# Fitting a minibinder to a DeoR family regulator

How do you grip a surface crowded with arginines? Each has a positive tip that can pair with an acid, plus a carbon stem that can rest against nonpolar groups. That is the problem posed by this site on a DeoR family transcriptional regulator from Oscillospiraceae, where arginines and a lysine mingle with leucine, isoleucine and proline.

Target sequence, possibly a single domain: MENKSIEEIANSQKNFLSTKEVAAVLGISPLTFRRRVEEYAELFPIERVGRIYRIPKEPFIAYVRTGKAHK

Starting minibinder, 91 residues: MLTPAEAERELNRRLDRLERILDRLLAADERGDRRAMAAIKREMGREARAYLRFFKASGVESQYDTEQILEYLSVAFDDAGEEFFNRVMSE

The target's helices contribute T19, K20, P30, L31, R34 and R35, while its R51 sits in a loop flanked by strands carrying V49 and I52. The binder meets them mainly through helices 1 and 3. Below, residues belong to the binder unless marked as the target's.

All structures and outcomes here are model predictions, so experiments might show something different.

## Trial 1: L15M, Q68E, D79G

What is modeled here is L15M with Q68E and D79G, and the combination appears to impair binding. M15 in helix 1 still lies against target R51, and E68 in helix 3 adds a salt bridge to it. However, G79 in helix 4 gives up the bridge to target K20, and neighboring D78 leaves target P30. Those losses may outweigh the new charge pair. The starting sequence remains the working design.

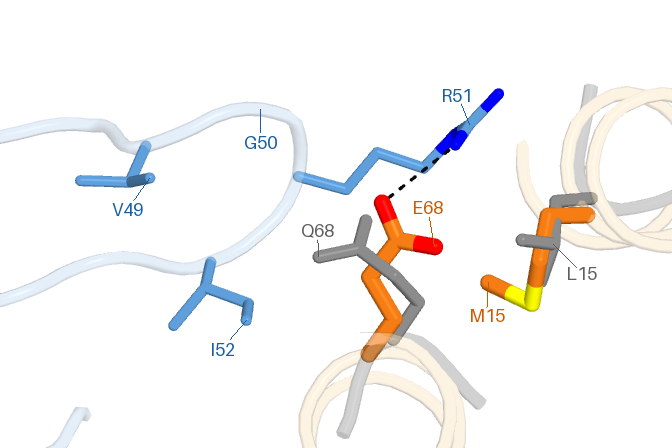
Q68E and L15M near target R51 and I52, with old side chains gray, new ones orange and target residues blue. In every panel, a dashed line is a polar contact in that particular model; some don't hold up in repeat predictions, and the text doesn't count them.

## Trial 2: Y64D, E67L, D78W

If I had to sum up the prediction for Y64D, E67L and D78W, it'd be much worse. Y64 and E67 in helix 3 only graze the target beforehand, while loop residue D78 rests on target P30. Tryptophan may be too bulky there, but the variant cannot be placed reliably, so that is a guess. None is kept.

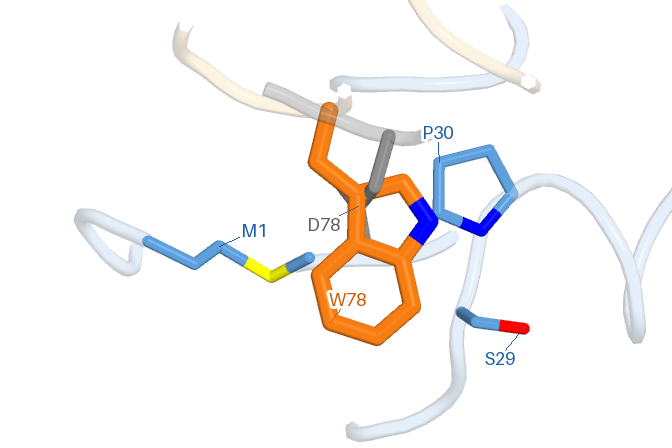
D78W with target M1, S29 and P30.

## Trial 3: L15H, Y64E

The L15H, Y64E variant's predicted affinity drops sharply. No dependable complex emerges, and the pair is discarded. L15 offers target R51 a nonpolar surface that the more polar histidine may not match, though losing the ring at 64 could matter too.

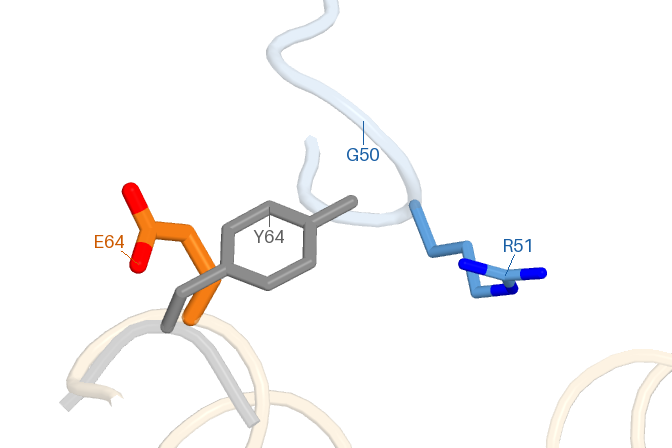
Y64E overlaid on the earlier pose, near target G50 and R51.

## Trial 4: L26I, E71D, V75N

Should L26I, E71D and V75N be adopted, the target is expected to be held far more weakly. In the working design, L26 (helix 1) and V75 (helix 3) cover target L31 and R34, and E71 (helix 3) hydrogen-bonds to target T19. The variant's placement is uncertain, but a reshaped, more polar patch and a shorter acid are both plausible costs. The working design stands.

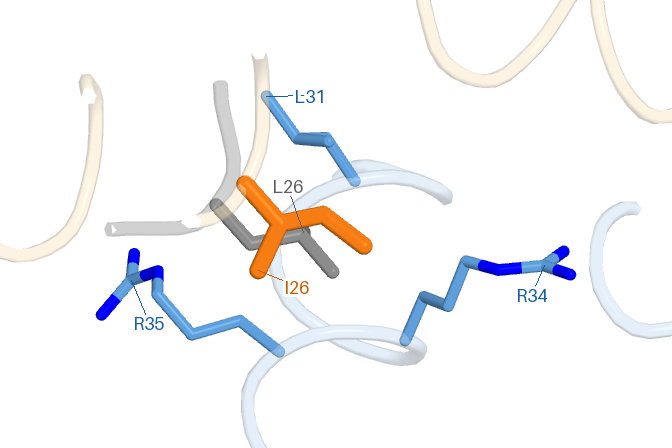
L26I beside target L31, R34 and R35.

## Trial 5: K41R, S74A

Modeled together, K41R and S74A appear to enhance binding. R41 in helix 2 just reaches target L31, where lysine has no lasting contact. A74 still brushes target P30 but no longer target K20, and E67 settles onto target I52. Alanine's preference for helices may steady helix 3, though I can't separate the changes. Both enter the working design.

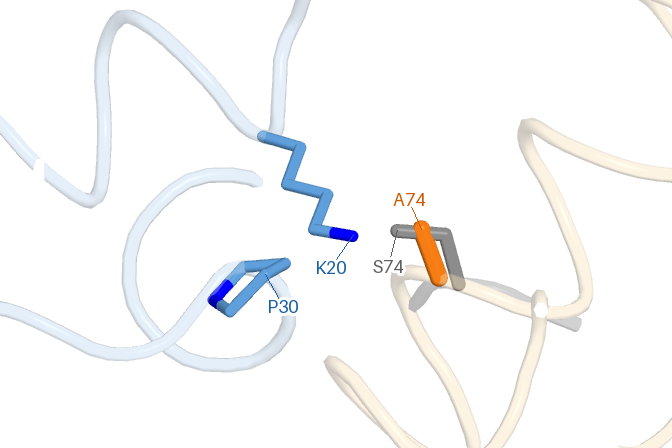
S74A near target K20 and P30.

## Trial 6: L15W, L22M, E71I

My short verdict on L15W, L22M and E71I, as computed, is much worse. L15 and L22 in helix 1 normally lean on target R51 and R34, respectively. Isoleucine cannot reproduce E71's hydrogen bond to target T19 or its salt bridge to target R34, and tryptophan may crowd the site. Without a trustworthy pose the cause stays open, and all three are dropped.

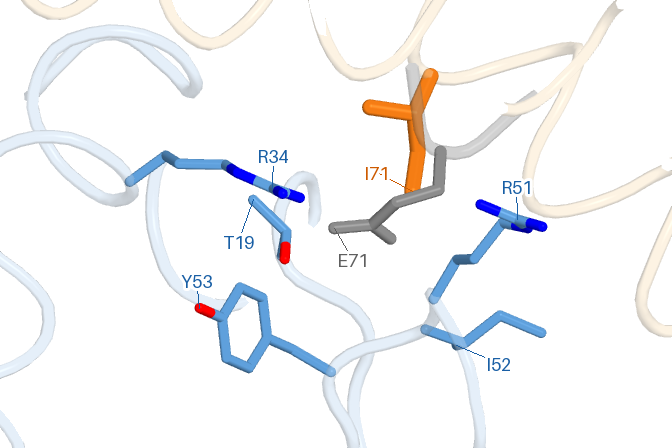
E71I overlaid on the earlier pose, among target T19, R34 and I52.

## Trial 7: Y72F

The Y72F variant's predicted affinity is about maintained. Either ring at this helix 3 position lies against target R51, suggesting that the hydroxyl is dispensable. E19 gains packing on that arginine while E67 loses it on target I52. The working design keeps tyrosine.

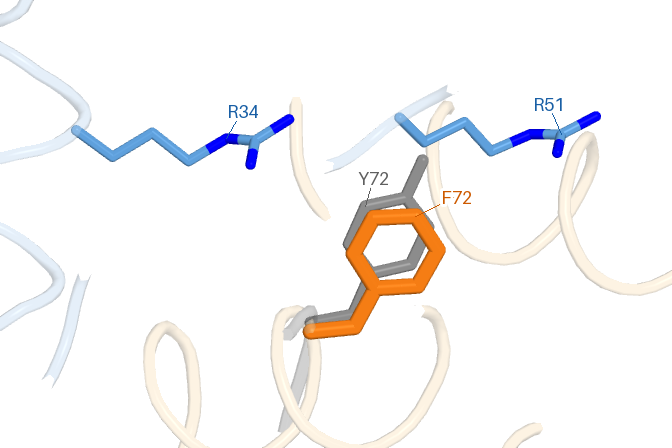
Y72F beside target R34 and R51.

## Trial 8: N86R

With N86R, the target is predicted to be held about equally tightly. Neither side chain at this helix 4 position makes lasting contact, which probably explains why the added positive charge is tolerated. The change is not taken up.

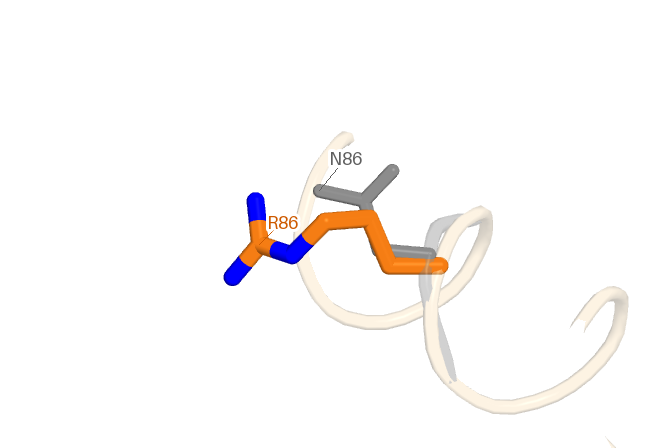
N86R, with no target residue close enough to draw.

## Trial 9: E71F, D79I, E82D

This time the model has E71F, D79I and E82D, and they appear to impair binding severely. Nonpolar groups replace the acids that pair with target R34 (E71) and target K20 (D79), while E82, a helix 4 residue skimming that lysine, is shortened. Lost charge pairing is my inference, since no reliable complex results. Nothing carries forward.

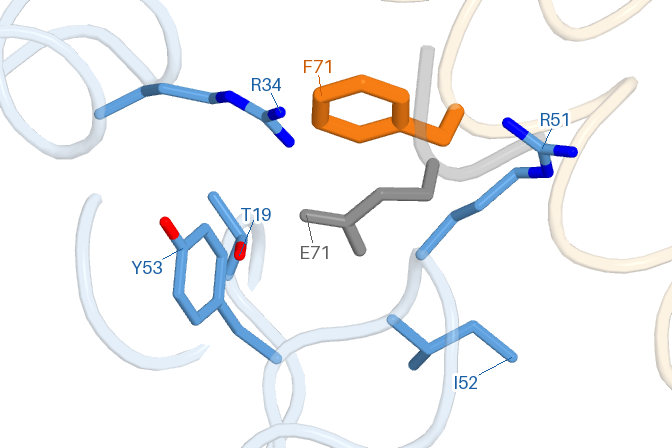
E71F overlaid on the earlier pose, among target T19, R34 and I52.

## Trial 10: M44F

In a word, the prediction for M44F is better. Neither residue at this helix 2 position steadily touches the target. Elsewhere, Y64 gains a hydrogen bond to the backbone of target V49, while E71 loses its contacts with target R34 and I52. That trade doesn't clearly explain the gain; perhaps the ring improves the binder's internal packing. F44 joins the working design.

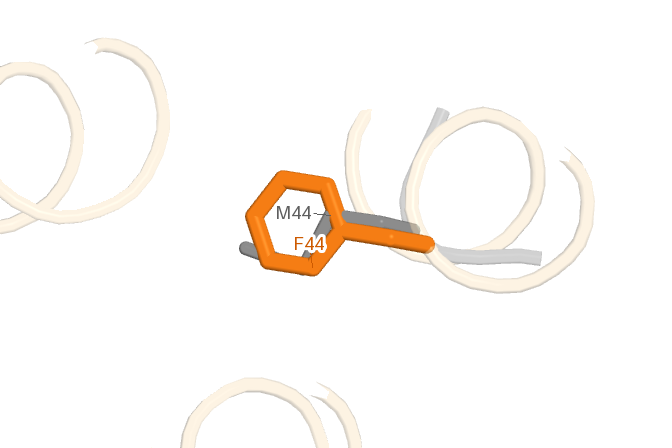
M44F, with no target residue within drawing range.

## Trial 11: D29E, Q68E

Computed affinity decreases for the D29E, Q68E variant. E29 in helix 1 keeps the salt bridge to target R35 and reaches target T32, but no longer packs along the arginine. E68 adds a salt bridge and a backbone hydrogen bond with target R51. These contacts look attractive and don't account for the result, although stripping water from a charge can cost more than pairing repays. Neither is retained.

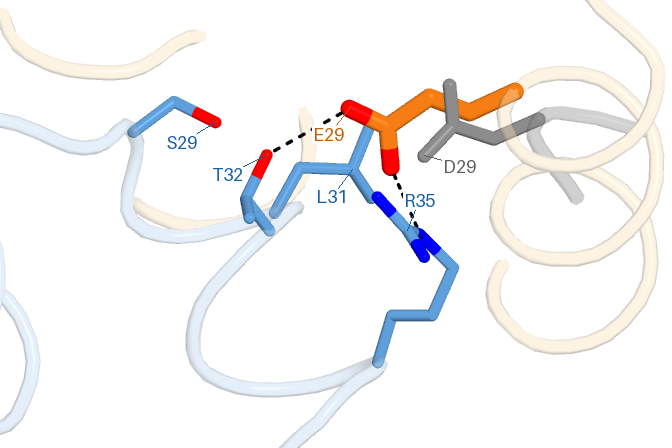
D29E with target L31, T32 and R35.

## Trial 12: D16S, R41Y, E71K

Adopt D16S, R41Y and E71K, and the predicted hold on the target becomes far weaker. Serine removes the helix 1 acid paired with target R51, and tyrosine replaces an arginine that only grazes target L31. Lysine reverses the charge beside target T19, so repulsion from this basic site is plausible, but there is no credible pose to check. The set is rejected.

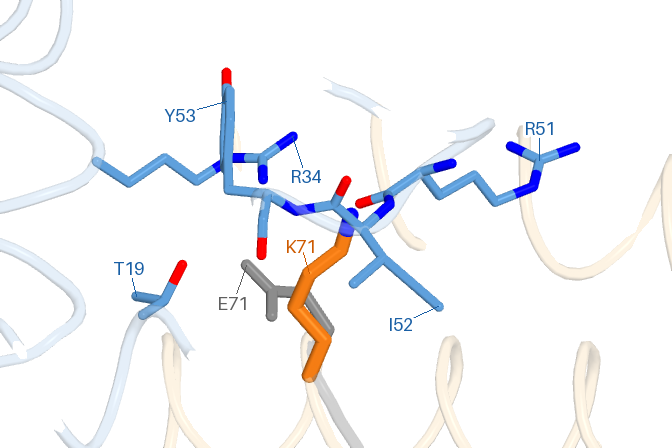
E71K overlaid on the earlier pose, among target T19, R34 and R51.

## Trial 13: A74Y

When A74Y is modeled, it appears to leave binding essentially unaffected. Tyrosine lies against target K20 and P30, whereas alanine hardly reaches the proline. Extra contact here seems to buy little, and A74 stays.

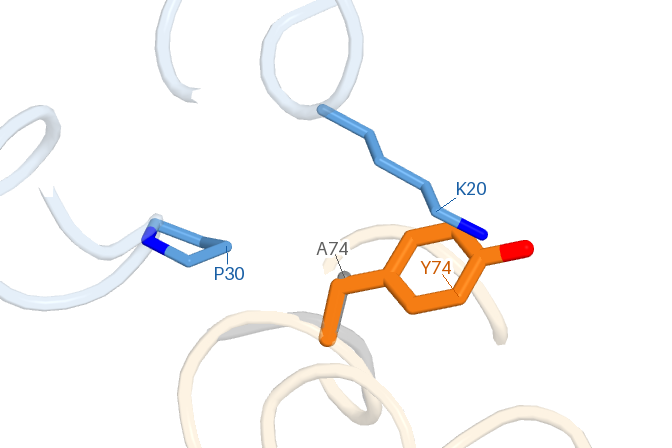
A74Y beside target K20 and P30.

## Trial 14: L26I, Y72H, A74G

For L26I, Y72H and A74G, I'd sum up the prediction as far worse. I26 loses target L31, H72 gives up tyrosine's packing and hydrogen bond with target R51, and G74 still just skims target P30. The salt bridges from E19 to target R34 and D79 to target K20 also disappear. Poorer packing and a flexible glycine may loosen the whole interface. None is adopted.

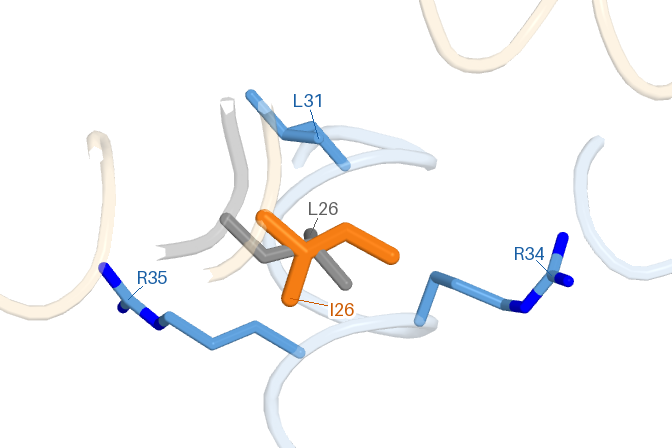
L26I near target L31, R34 and R35.

## Trial 15: L15R

The L15R variant's modeled affinity falls steeply. R15 still touches target R51, but now puts positive charge beside positive charge, making repulsion the likely reason. Backbone hydrogen bonds also shift: Q68 gains one to target R51 and Y64 loses its bond to target V49. This single change isolates position 15 as sensitive, and leucine stays.

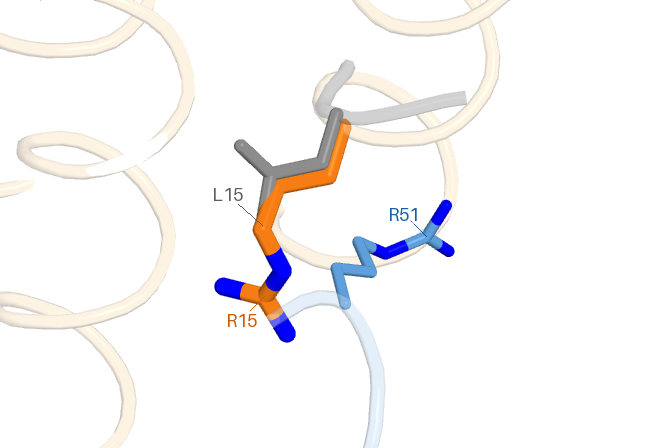
L15R next to target R51.

## Trial 16: Y64I, E71P, D79S

Should Y64I, E71P and D79S go in, much weaker binding is expected. They remove the groups that bond to target V49, T19 and K20, respectively, and proline may distort helix 3. The binder finds no convincing placement, so I can't apportion the damage. The working design is unchanged.

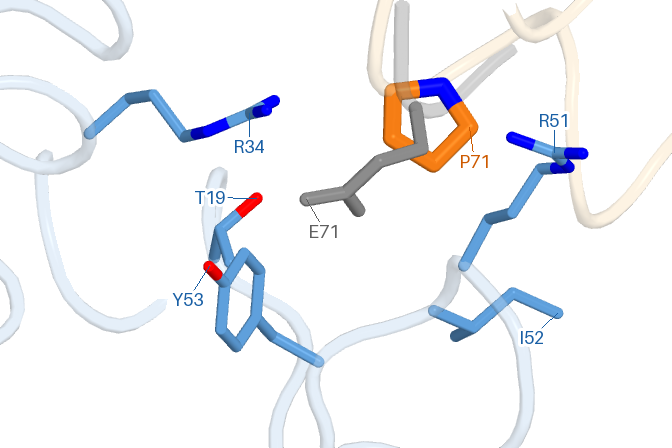
E71P with target T19, R34 and I52.

## Trial 17: D29S, Q68R

The pair modeled here is D29S and Q68R, and it appears to weaken binding greatly. S29 trades the salt bridge and packing at target R35 for a hydrogen bond, and loses target L31. R68 brings like charge close to target R51, which loses its hydrogen bonds with binder N12. Both changes plausibly worsen the charge match, and both are dropped.

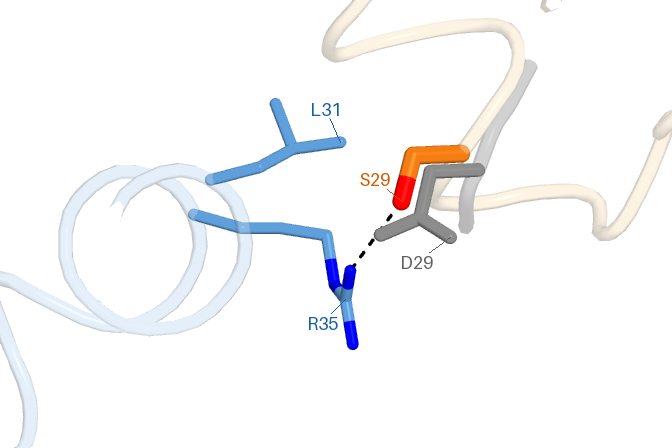
D29S beside target L31 and R35.

## Trial 18: D65F, Y72F, N86R

Summed up briefly, the prediction for D65F, Y72F and N86R is far better. F72 loses the hydrogen bond to target R51 but packs against both it and target I52. Y64 shifts from target V49 and I52 to target G50 and R51, and E19 swaps its bridge to that arginine for packing. Positions 65 (helix 3) and 86 make no lasting target contact before or after.

Y72F and N86R are each about neutral alone, so it is tempting to credit D65F, perhaps through helix packing. But those trials precede M44F, and D65F is never tested alone. All three are kept.

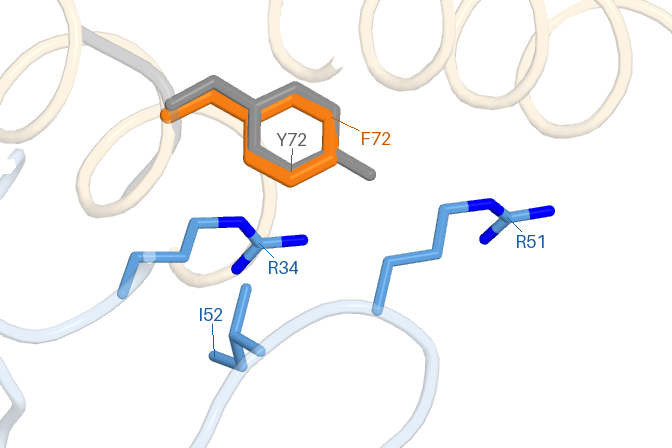
Y72F among target R34, R51 and I52.

## What this target wants

The best design overall carries K41R, M44F, D65F, Y72F, S74A and N86R. It is predicted to bind far better than the start, with a confidently modeled interface.

Final sequence: MLTPAEAERELNRRLDRLERILDRLLAADERGDRRAMAAIRREFGREARAYLRFFKASGVESQYFTEQILEFLAVAFDDAGEEFFRRVMSE

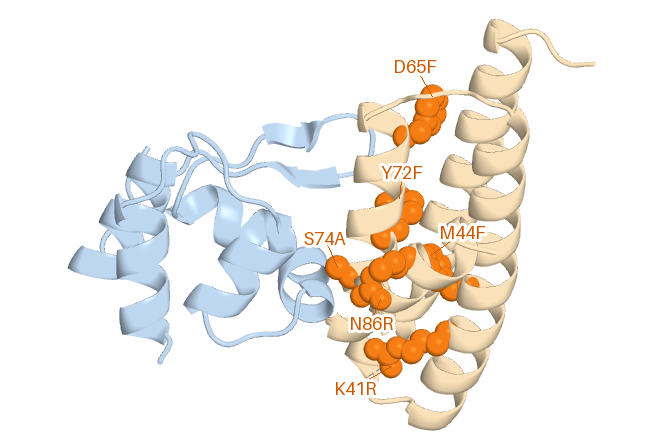
The final complex, with the target pale blue, the binder pale orange and side chains differing from the start as orange spheres.

The predictions favor a mixed pocket around target R51: nonpolar L15 and F72, acidic D16, and neutral hydrogen bonders N12, Y64 and Q68. Nonpolar L25, L26 and V75 cover the patch around target L31. Acids meet the other charges: E19 pairs with target R34 and R48, D29 with target R35, E67 and E71 with target R54, and D79 and E82 with target K20. E71 also bonds to target T19. Many of these roles rest on modeled contacts or grouped changes rather than isolated tests.

Positions outside the contact surface deserve attention too, as phenylalanine at 44 shows, while extra contact at 74 brings no clear predicted gain. The predictions argue against positive charge beside target R51 and, less directly, against an acid at 68, trimming the hydrophobic contacts, or replacing Y64, E71 or D79. They favor keeping the existing acids paired while refining the packing around and behind them.